Biochemist: The target is an NB-ARC domain-containing protein from Brassicaceae: MGQRLCFAEGFENLKILDMVQMQHLTEVVIEDGAMVGIQKLYVRACRVLESLPRGIENLVNLQELHLSHVSDQLVERIRGEEGVDRWSVKHIPAIKHHFRTEDGSFYVSLSS

The starting binder is a nanobody, numbered sequentially along its chain: EVQLVESGGGLVQAGGSLRLSCAASGRTFDIVAMGWFRQAPGKERTFVARIDWEGGATYYADSVKGRFTISRDNAKNTVYLQMNSLKPEDTAIYYCAARVLVRPNRAEWYWGQGTQVTVSS

Backbone model:
């Protein structure tokens, strides 16, 4: 059974949210009016989260989305025009995906 | 499928220079790095140099630092290896390689056919 995190209305002064190593997190919901001023969102090592927060499409000030060590499924949902959630992140100017192999770290832009 | 075509190999005297080129074609959107490996006679293929697509960071094997320079031409999906101060031990088949995404968190190496570099004393 997975954990659900819901951000209710408020947090208007929050500029950066960093979700790190939430091992059981399977769903995030951002309610209308939550975090309206947020500029940077980091999702790092939330390995069982298979989609981005519902409501991310309403974060119109979000400038950067950073994904590191997240699931393939999460990235596939927003990668390319065929991604089922691509519509929800089109407003975000910079989307970066970081992963590590035996050859070192690689960074991929998912914008455009 | 990514296709890699090397050029620029040949015979050169010790102390000389060569410039290798590698052009990538096909599904190049998924390339995250390109580089060069080499294989001397009777030896295993070893790393020479790499350039990352995002940010352009470069990496070199210790044996070539200060002598070899990897660079790229963004417009042509082409990388170059400038090899200066060549030594007989640089003699090898030089392979262009591309690190290509096969899924979001996994990349694999794709290889060219190789170009011979021979450094005579």
């Amino acid at each position: 059974m997975g954990q659900r995190l819901c951000f209710a209305e408020g947090f208007e002064n929050l500029k950066i949210l960093d979700m790190v190593q939430m091992q059981h997190l399977t769903e995030v919901v951002i309610e209308d009016g939550a975090m309206v001023g947020i500029q940077k969102l980091y999702v790092r090592a939330c390995r069982v989260l298979e989609s981005l927060p519902r409501g991310i499409e309403n974060l119109v000030n979000l400038q950067e989305l950073h994904l590191s060590h997240v699931s393939d499924q999460l990235v596939e949902r927003i990668r390319g025009e065929e991604g089922v959630d691509r519509w929800s992140v089109k407003h975000i100017p910079a989307i970066k995906h970081h992963f590590r192999t035996e050859d070192g770290s690689f960074y991929v832009s998912l914008s455009s | 499928e990514v296709q890699l075509v090397e050029s620029g190999g040949g015979l050169v005297q010790a102390g000389g220079s060569l410039r290798l080129s590698c052009a990538a074609s096909g599904r190049t959107f998924d390339i995250v790095a390109m580089g060069w490996f080499r294989q001397a006679p009777g030896k295993e293929r070893t790393f020479v140099a790499r350039i990352d697509w995002e940010g352009g960071a470069t990496y070199y094997a210790d044996s070539v630092k200060g002598r070899f320079t990897i660079s790229r031409d963004n417009a042509k999906n082409t990388v170059y290896l400038q090899m200066n101060s060549l030594k007989p031990e640089d003699t090898a088949i030089y392979y262009c390689a591309a690190r290509v995404l096969v899924r979001p968190n996994r990349a694999e190496w794709y290889w060219g056919q190789g170009t011979q570099v021979t450094v005579s004393s």

Structural biologist: Every structure and binding change here is a computed prediction, not a measurement.

Biochemist: In the binder's CDR3, R99 forms a salt bridge with target D103 and rests on target F106, while W109 hydrogen-bonds to that same aspartate. Is R99V/W109Y likely to strengthen binding?

Structural biologist: No, it probably weakens it greatly, and no reliable bound structure emerges. Valine may cover target F106 poorly, or tyrosine may miss the bond tryptophan makes, but the two effects can't be separated.

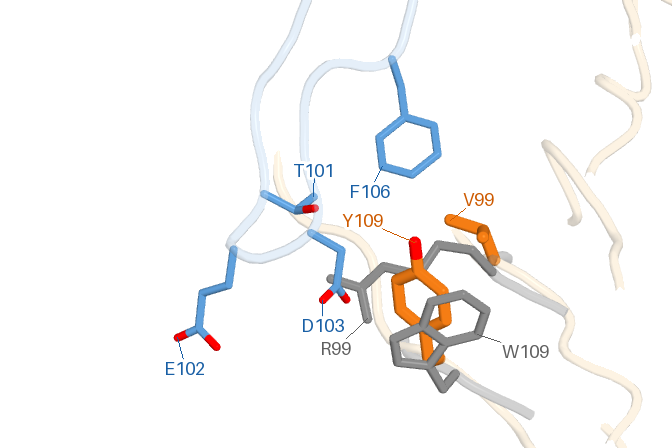
R99V/W109Y near target T101, E102, D103 and F106, with old side chains gray, new ones orange and target residues blue. Here and below, any dashes link polar atoms that lie close in one sampled model; the description keeps to bonds found in a majority of the models.

Biochemist: Binder P104, also in CDR3, sits against the target's helical D72, V75 and E76. Is the interaction likely to be reinforced by P104N?

Structural biologist: No, likely badly undermined. The binder can't be placed with confidence. Proline's compact ring lies close to the helix, so there may be little room for a projecting polar side chain.

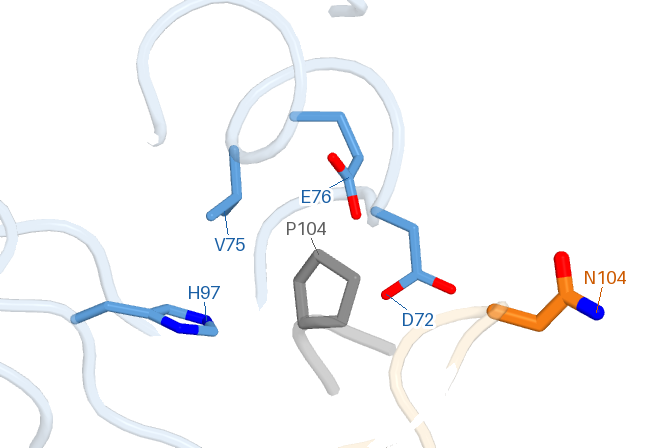
P104N laid onto the earlier design's pose, with target D72, V75, E76 and H97.

Biochemist: Binder N105 nestles against target D72 and hydrogen-bonds to it, to H97 and to the backbone of V70. Binder A107 only grazes target F99. Does N105Y/A107S hurt binding?

Structural biologist: Yes, it is predicted to hurt severely, leaving the new contacts uncertain. Asparagine's small amide both donates and accepts hydrogen bonds, an arrangement a bulky tyrosine probably can't reproduce. The serine may contribute too.

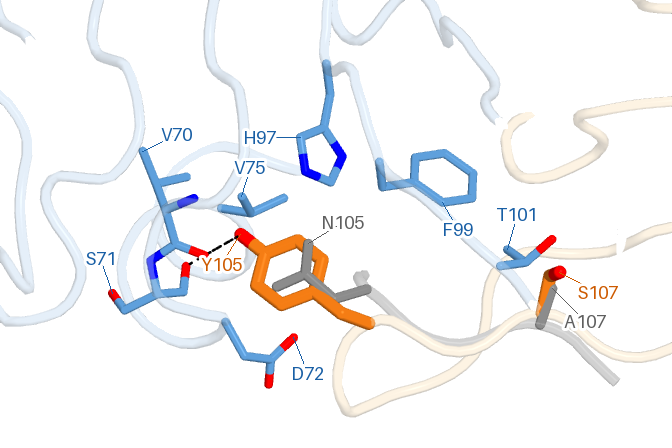
N105Y/A107S with target V70, S71, D72, V75, H97, F99 and T101.

Biochemist: L101 in CDR3 leans on F99, in a target strand. Does L101S weaken binding?

Structural biologist: Yes, predicted binding is weaker, with no dependable pose. Leucine offers a nonpolar surface to the aromatic ring, which a short, polar serine would presumably leave uncovered.

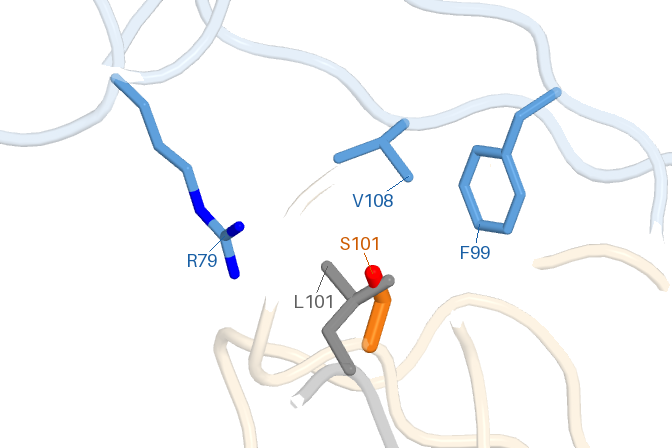
L101S with target R79, F99 and V108.

Biochemist: Back to binder P104, against target D72, V75 and E76. If I order the P104G candidate, should it bind better or worse than the current lead?

Structural biologist: Neither, it's predicted to be about the same, so the starting design remains the current lead. The glycine backbone hydrogen-bonds to target E76 and H97. Binder V32 gains packing against target F99 and V108, and binder L101 against target R79, while binder R103 and N105 stop packing against target D72. The gains and losses may cancel, and the proline ring itself seems dispensable.

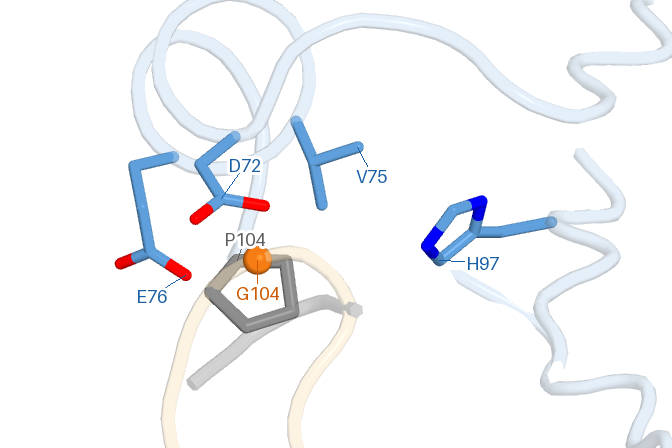
P104G with target D72, V75, E76 and H97.

Biochemist: In CDR2, R50 hydrogen-bonds to the backbone of target D103 and lies against target F106. Does R50L weaken or strengthen the binder's grip?

Structural biologist: It weakens the modelled grip sharply, and no convincing complex forms. Leucine is nonpolar enough for a phenylalanine neighbor, but lacks arginine's reach and hydrogen-bond donors, which is probably the cost.

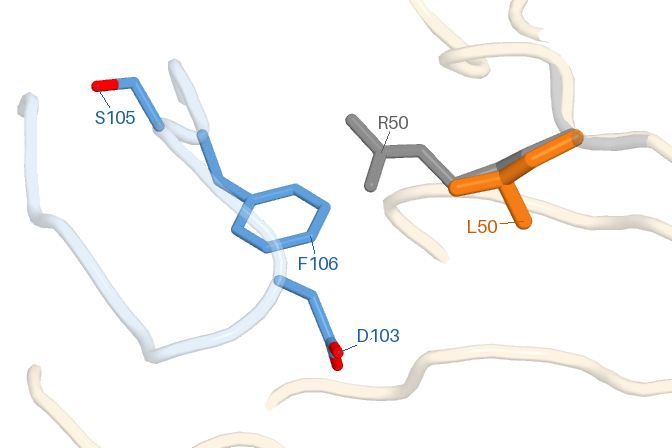
R50L laid onto the earlier design's pose, with target D103, S105 and F106.

Biochemist: Binder P104 contacts the target helix, whereas binder R106 just brushes target F99. Is P104R/R106Y likely to strengthen binding?

Structural biologist: No, it probably weakens it a great deal. The binding geometry is unresolved. Arginine crowding the helix would fit with glycine being tolerated and asparagine not, though the tyrosine could share the blame.

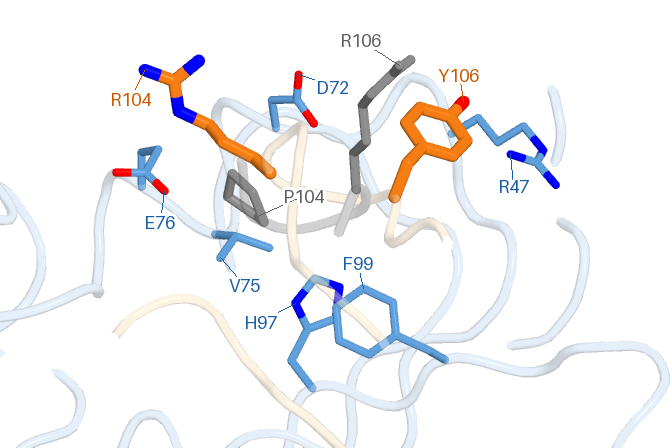
P104R/R106Y with target R47, D72, V75, E76, H97 and F99.

Biochemist: Binder A107 makes only glancing contact with target F99. Is the interaction likely to be reinforced by A107G alone?

Structural biologist: No, likely heavily undermined, with no trustworthy pose. So faint a contact doesn't explain that. Glycine might loosen CDR3, but this is conjecture.

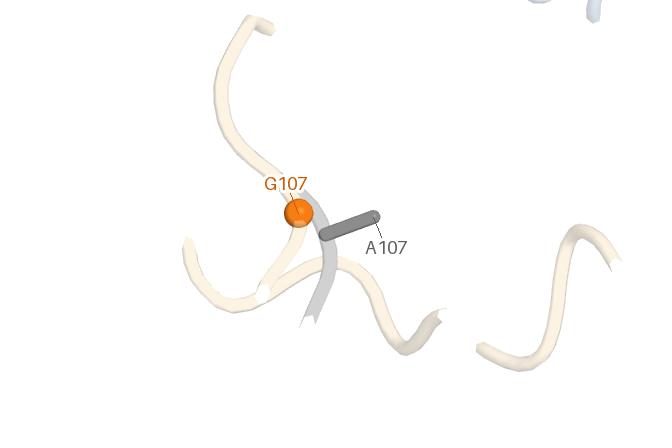
A107G, with no target residue close enough to be drawn.

Biochemist: V32 in CDR1 touches target F106, and R103 in CDR3 lies against target D72, forming a salt bridge. Does V32W/R103H hurt binding?

Structural biologist: Yes, computed binding falls steeply, and the new side chains can't be reliably located. Tryptophan may be too large beside target F106, while the shorter, mostly neutral histidine would probably lose the salt bridge. Either could be responsible.

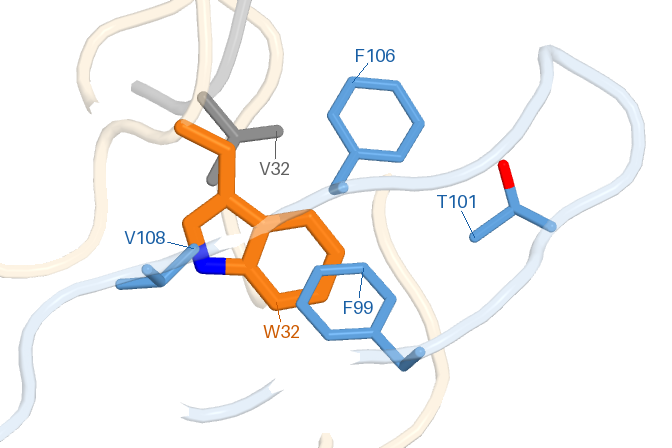
V32W with target F99, T101, F106 and V108.

Biochemist: F29 in CDR1 hardly reaches target R79. Does F29S weaken binding?

Structural biologist: No, it strengthens predicted binding, and this candidate becomes the current lead. The serine has no consistent target contact, but binder E54 now packs against its salt-bridge partner, target K96. The benefit looks indirect, perhaps because removing a bulky ring lets the loops settle differently.

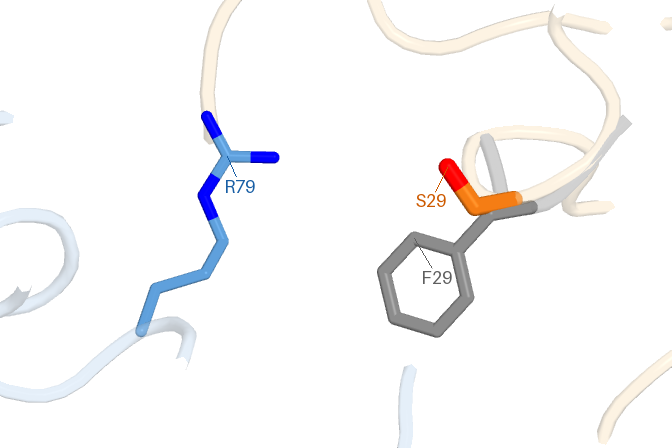
F29S with target R79.

Biochemist: With F29S carried forward, D52 in CDR2 skims target S105 and F106, and binder N105 keeps its bonds to target V70, D72 and H97. Should D52S/N105L bind better or worse than the current lead?

Structural biologist: Much worse; expected binding drops, and no clear pose remains. Leucine is about asparagine's size, but its side chain can't hydrogen-bond. That is a plausible cause, although the serine's own effect is unknown.

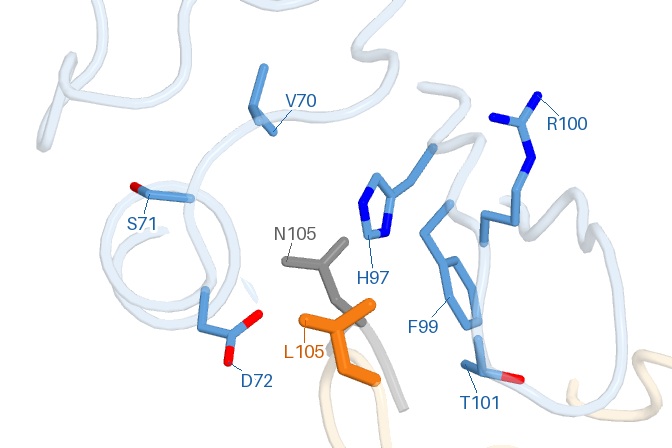
N105L with target V70, S71, D72, H97, F99, R100 and T101.

Biochemist: In the current lead, binder R99 pairs with target E102 and D103 and rests on F106, and binder A107 sits against target F99. Does R99E/A107L weaken or strengthen the grip?

Structural biologist: It weakens the predicted grip drastically, without a credible bound arrangement. Glutamate would bring negative charge toward an acidic target loop, and leucine may not fit where alanine does. Neither change is isolated here.

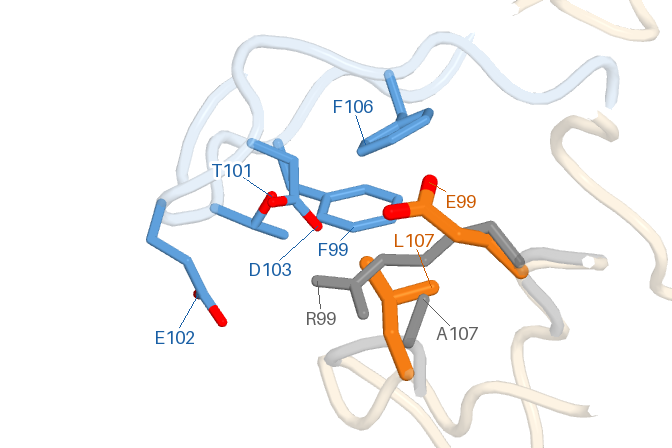
R99E/A107L laid onto the earlier design's pose, with target F99, T101, E102, D103 and F106.

Biochemist: Binder R99 meets that acidic loop and target F106, while binder N105 bonds to target V70, D72 and H97. Is R99I/N105S likely to strengthen binding?

Structural biologist: No, it probably weakens it greatly. Isoleucine still contacts target F106, without the salt bridges. Serine keeps hydrogen bonds to target D72 and touches F99, but loses V70 and H97. Packing also disappears between binder A33 and target F106, binder E54 and target K96, and binder A107 and target F99. The thinner hydrogen-bond network may matter, as may isoleucine's shape.

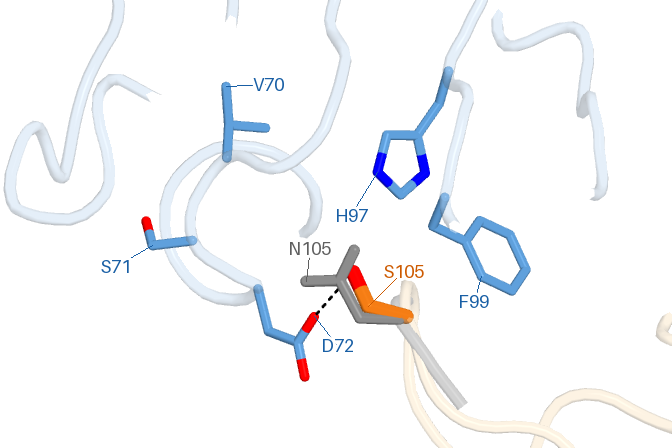
N105S with target V70, S71, D72, H97 and F99.

Biochemist: Binder D52 lightly touches target S105 and F106, and binder R99 has its salt bridges and its contact with that ring. Is the interaction likely to be reinforced by D52N/R99L?

Structural biologist: Yes, likely reinforced, and both changes join F29S in the current lead. Asparagine and leucine both pack against target F106. The salt bridges from position 99 are gone, as is the packing of binder E54 on target K96 and binder A107 on target F99, so none appears essential. Surrounding the ring with neutral side chains may more than compensate, though neither change can take the credit alone.

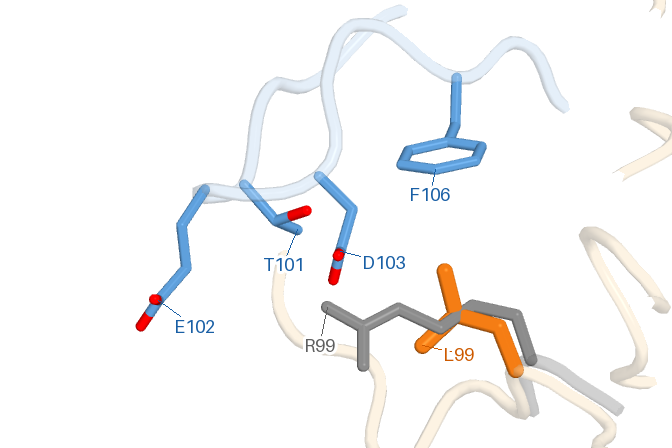
R99L with target T101, E102, D103 and F106.

Biochemist: Binder V32 also rests against target F106. Does V32Y hurt binding?

Structural biologist: Yes, modelled binding suffers badly, and the pose becomes uncertain. Here the change stands alone, and it suggests that a large aromatic ring overfills the space valine occupies. The earlier tryptophan candidate is consistent with that.

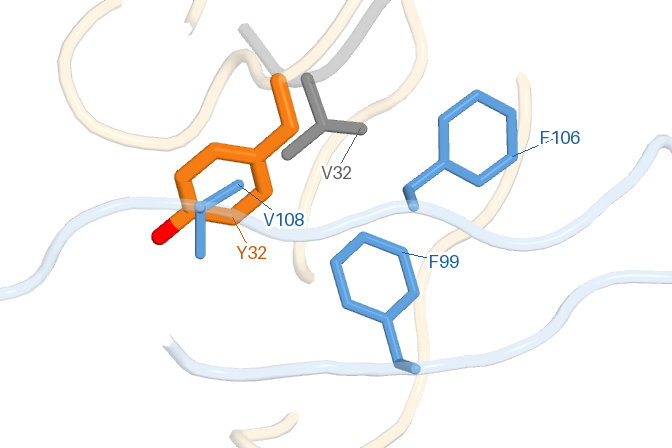
V32Y with target F99, F106 and V108.

Biochemist: Binder R50 contacts target F106 and the D103 backbone, and binder N105 bonds to target V70, D72 and H97. Does R50W/N105V weaken or strengthen the grip?

Structural biologist: It weakens the computed grip severely, leaving no contacts to trust. Valine has no side-chain hydrogen bonds to offer, and a rigid tryptophan is unlikely to reach the backbone as arginine does, so both sites may suffer.

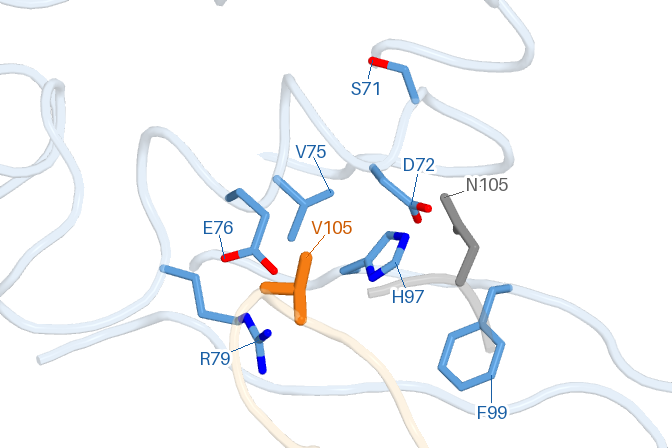
N105V laid onto the earlier design's pose, with target S71, D72, V75, E76, R79, H97 and F99.

Biochemist: Which design comes out best overall?

Structural biologist: The one carrying F29S/D52N/R99L. It is predicted to bind far better than the start, with moderate confidence in its interface: EVQLVESGGGLVQAGGSLRLSCAASGRTSDIVAMGWFRQAPGKERTFVARINWEGGATYYADSVKGRFTISRDNAKNTVYLQMNSLKPEDTAIYYCAALVLVRPNRAEWYWGQGTQVTVSS

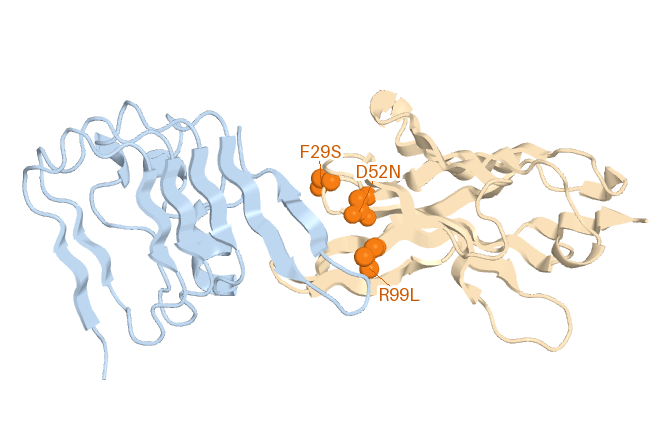
The whole final complex, with the target pale blue, the binder pale orange and the side chains of F29S/D52N/R99L as orange spheres.

Biochemist: What does this target want from a binder?

Structural biologist: The predictions favor snug packing around its exposed aromatic rings. Binder V32, R50, N52 and L99 surround target F106, and binder L101 covers target F99. That points to a small nonpolar side chain at 32, leucine at 101, and the neutral asparagine and leucine pair at 52 and 99. Position 50 appears to need a long hydrogen-bond donor that also reaches the backbone of target D103.

Near the target helix, they favor proline or glycine at binder 104 and asparagine at 105, whose hydrogen bonds link target V70, D72 and H97. Every candidate replacing that asparagine fares far worse, though always alongside another change. The best design also retains salt bridges from binder D30, E54 and R103 to target R79, K96 and D72 respectively, and a hydrogen bond from binder W109 to target D103, none tested alone.

On the binder, the predictions argue against large aromatics at 32, leucine at 50, serine at 101, projecting side chains at 104 and glycine in place of alanine at 107.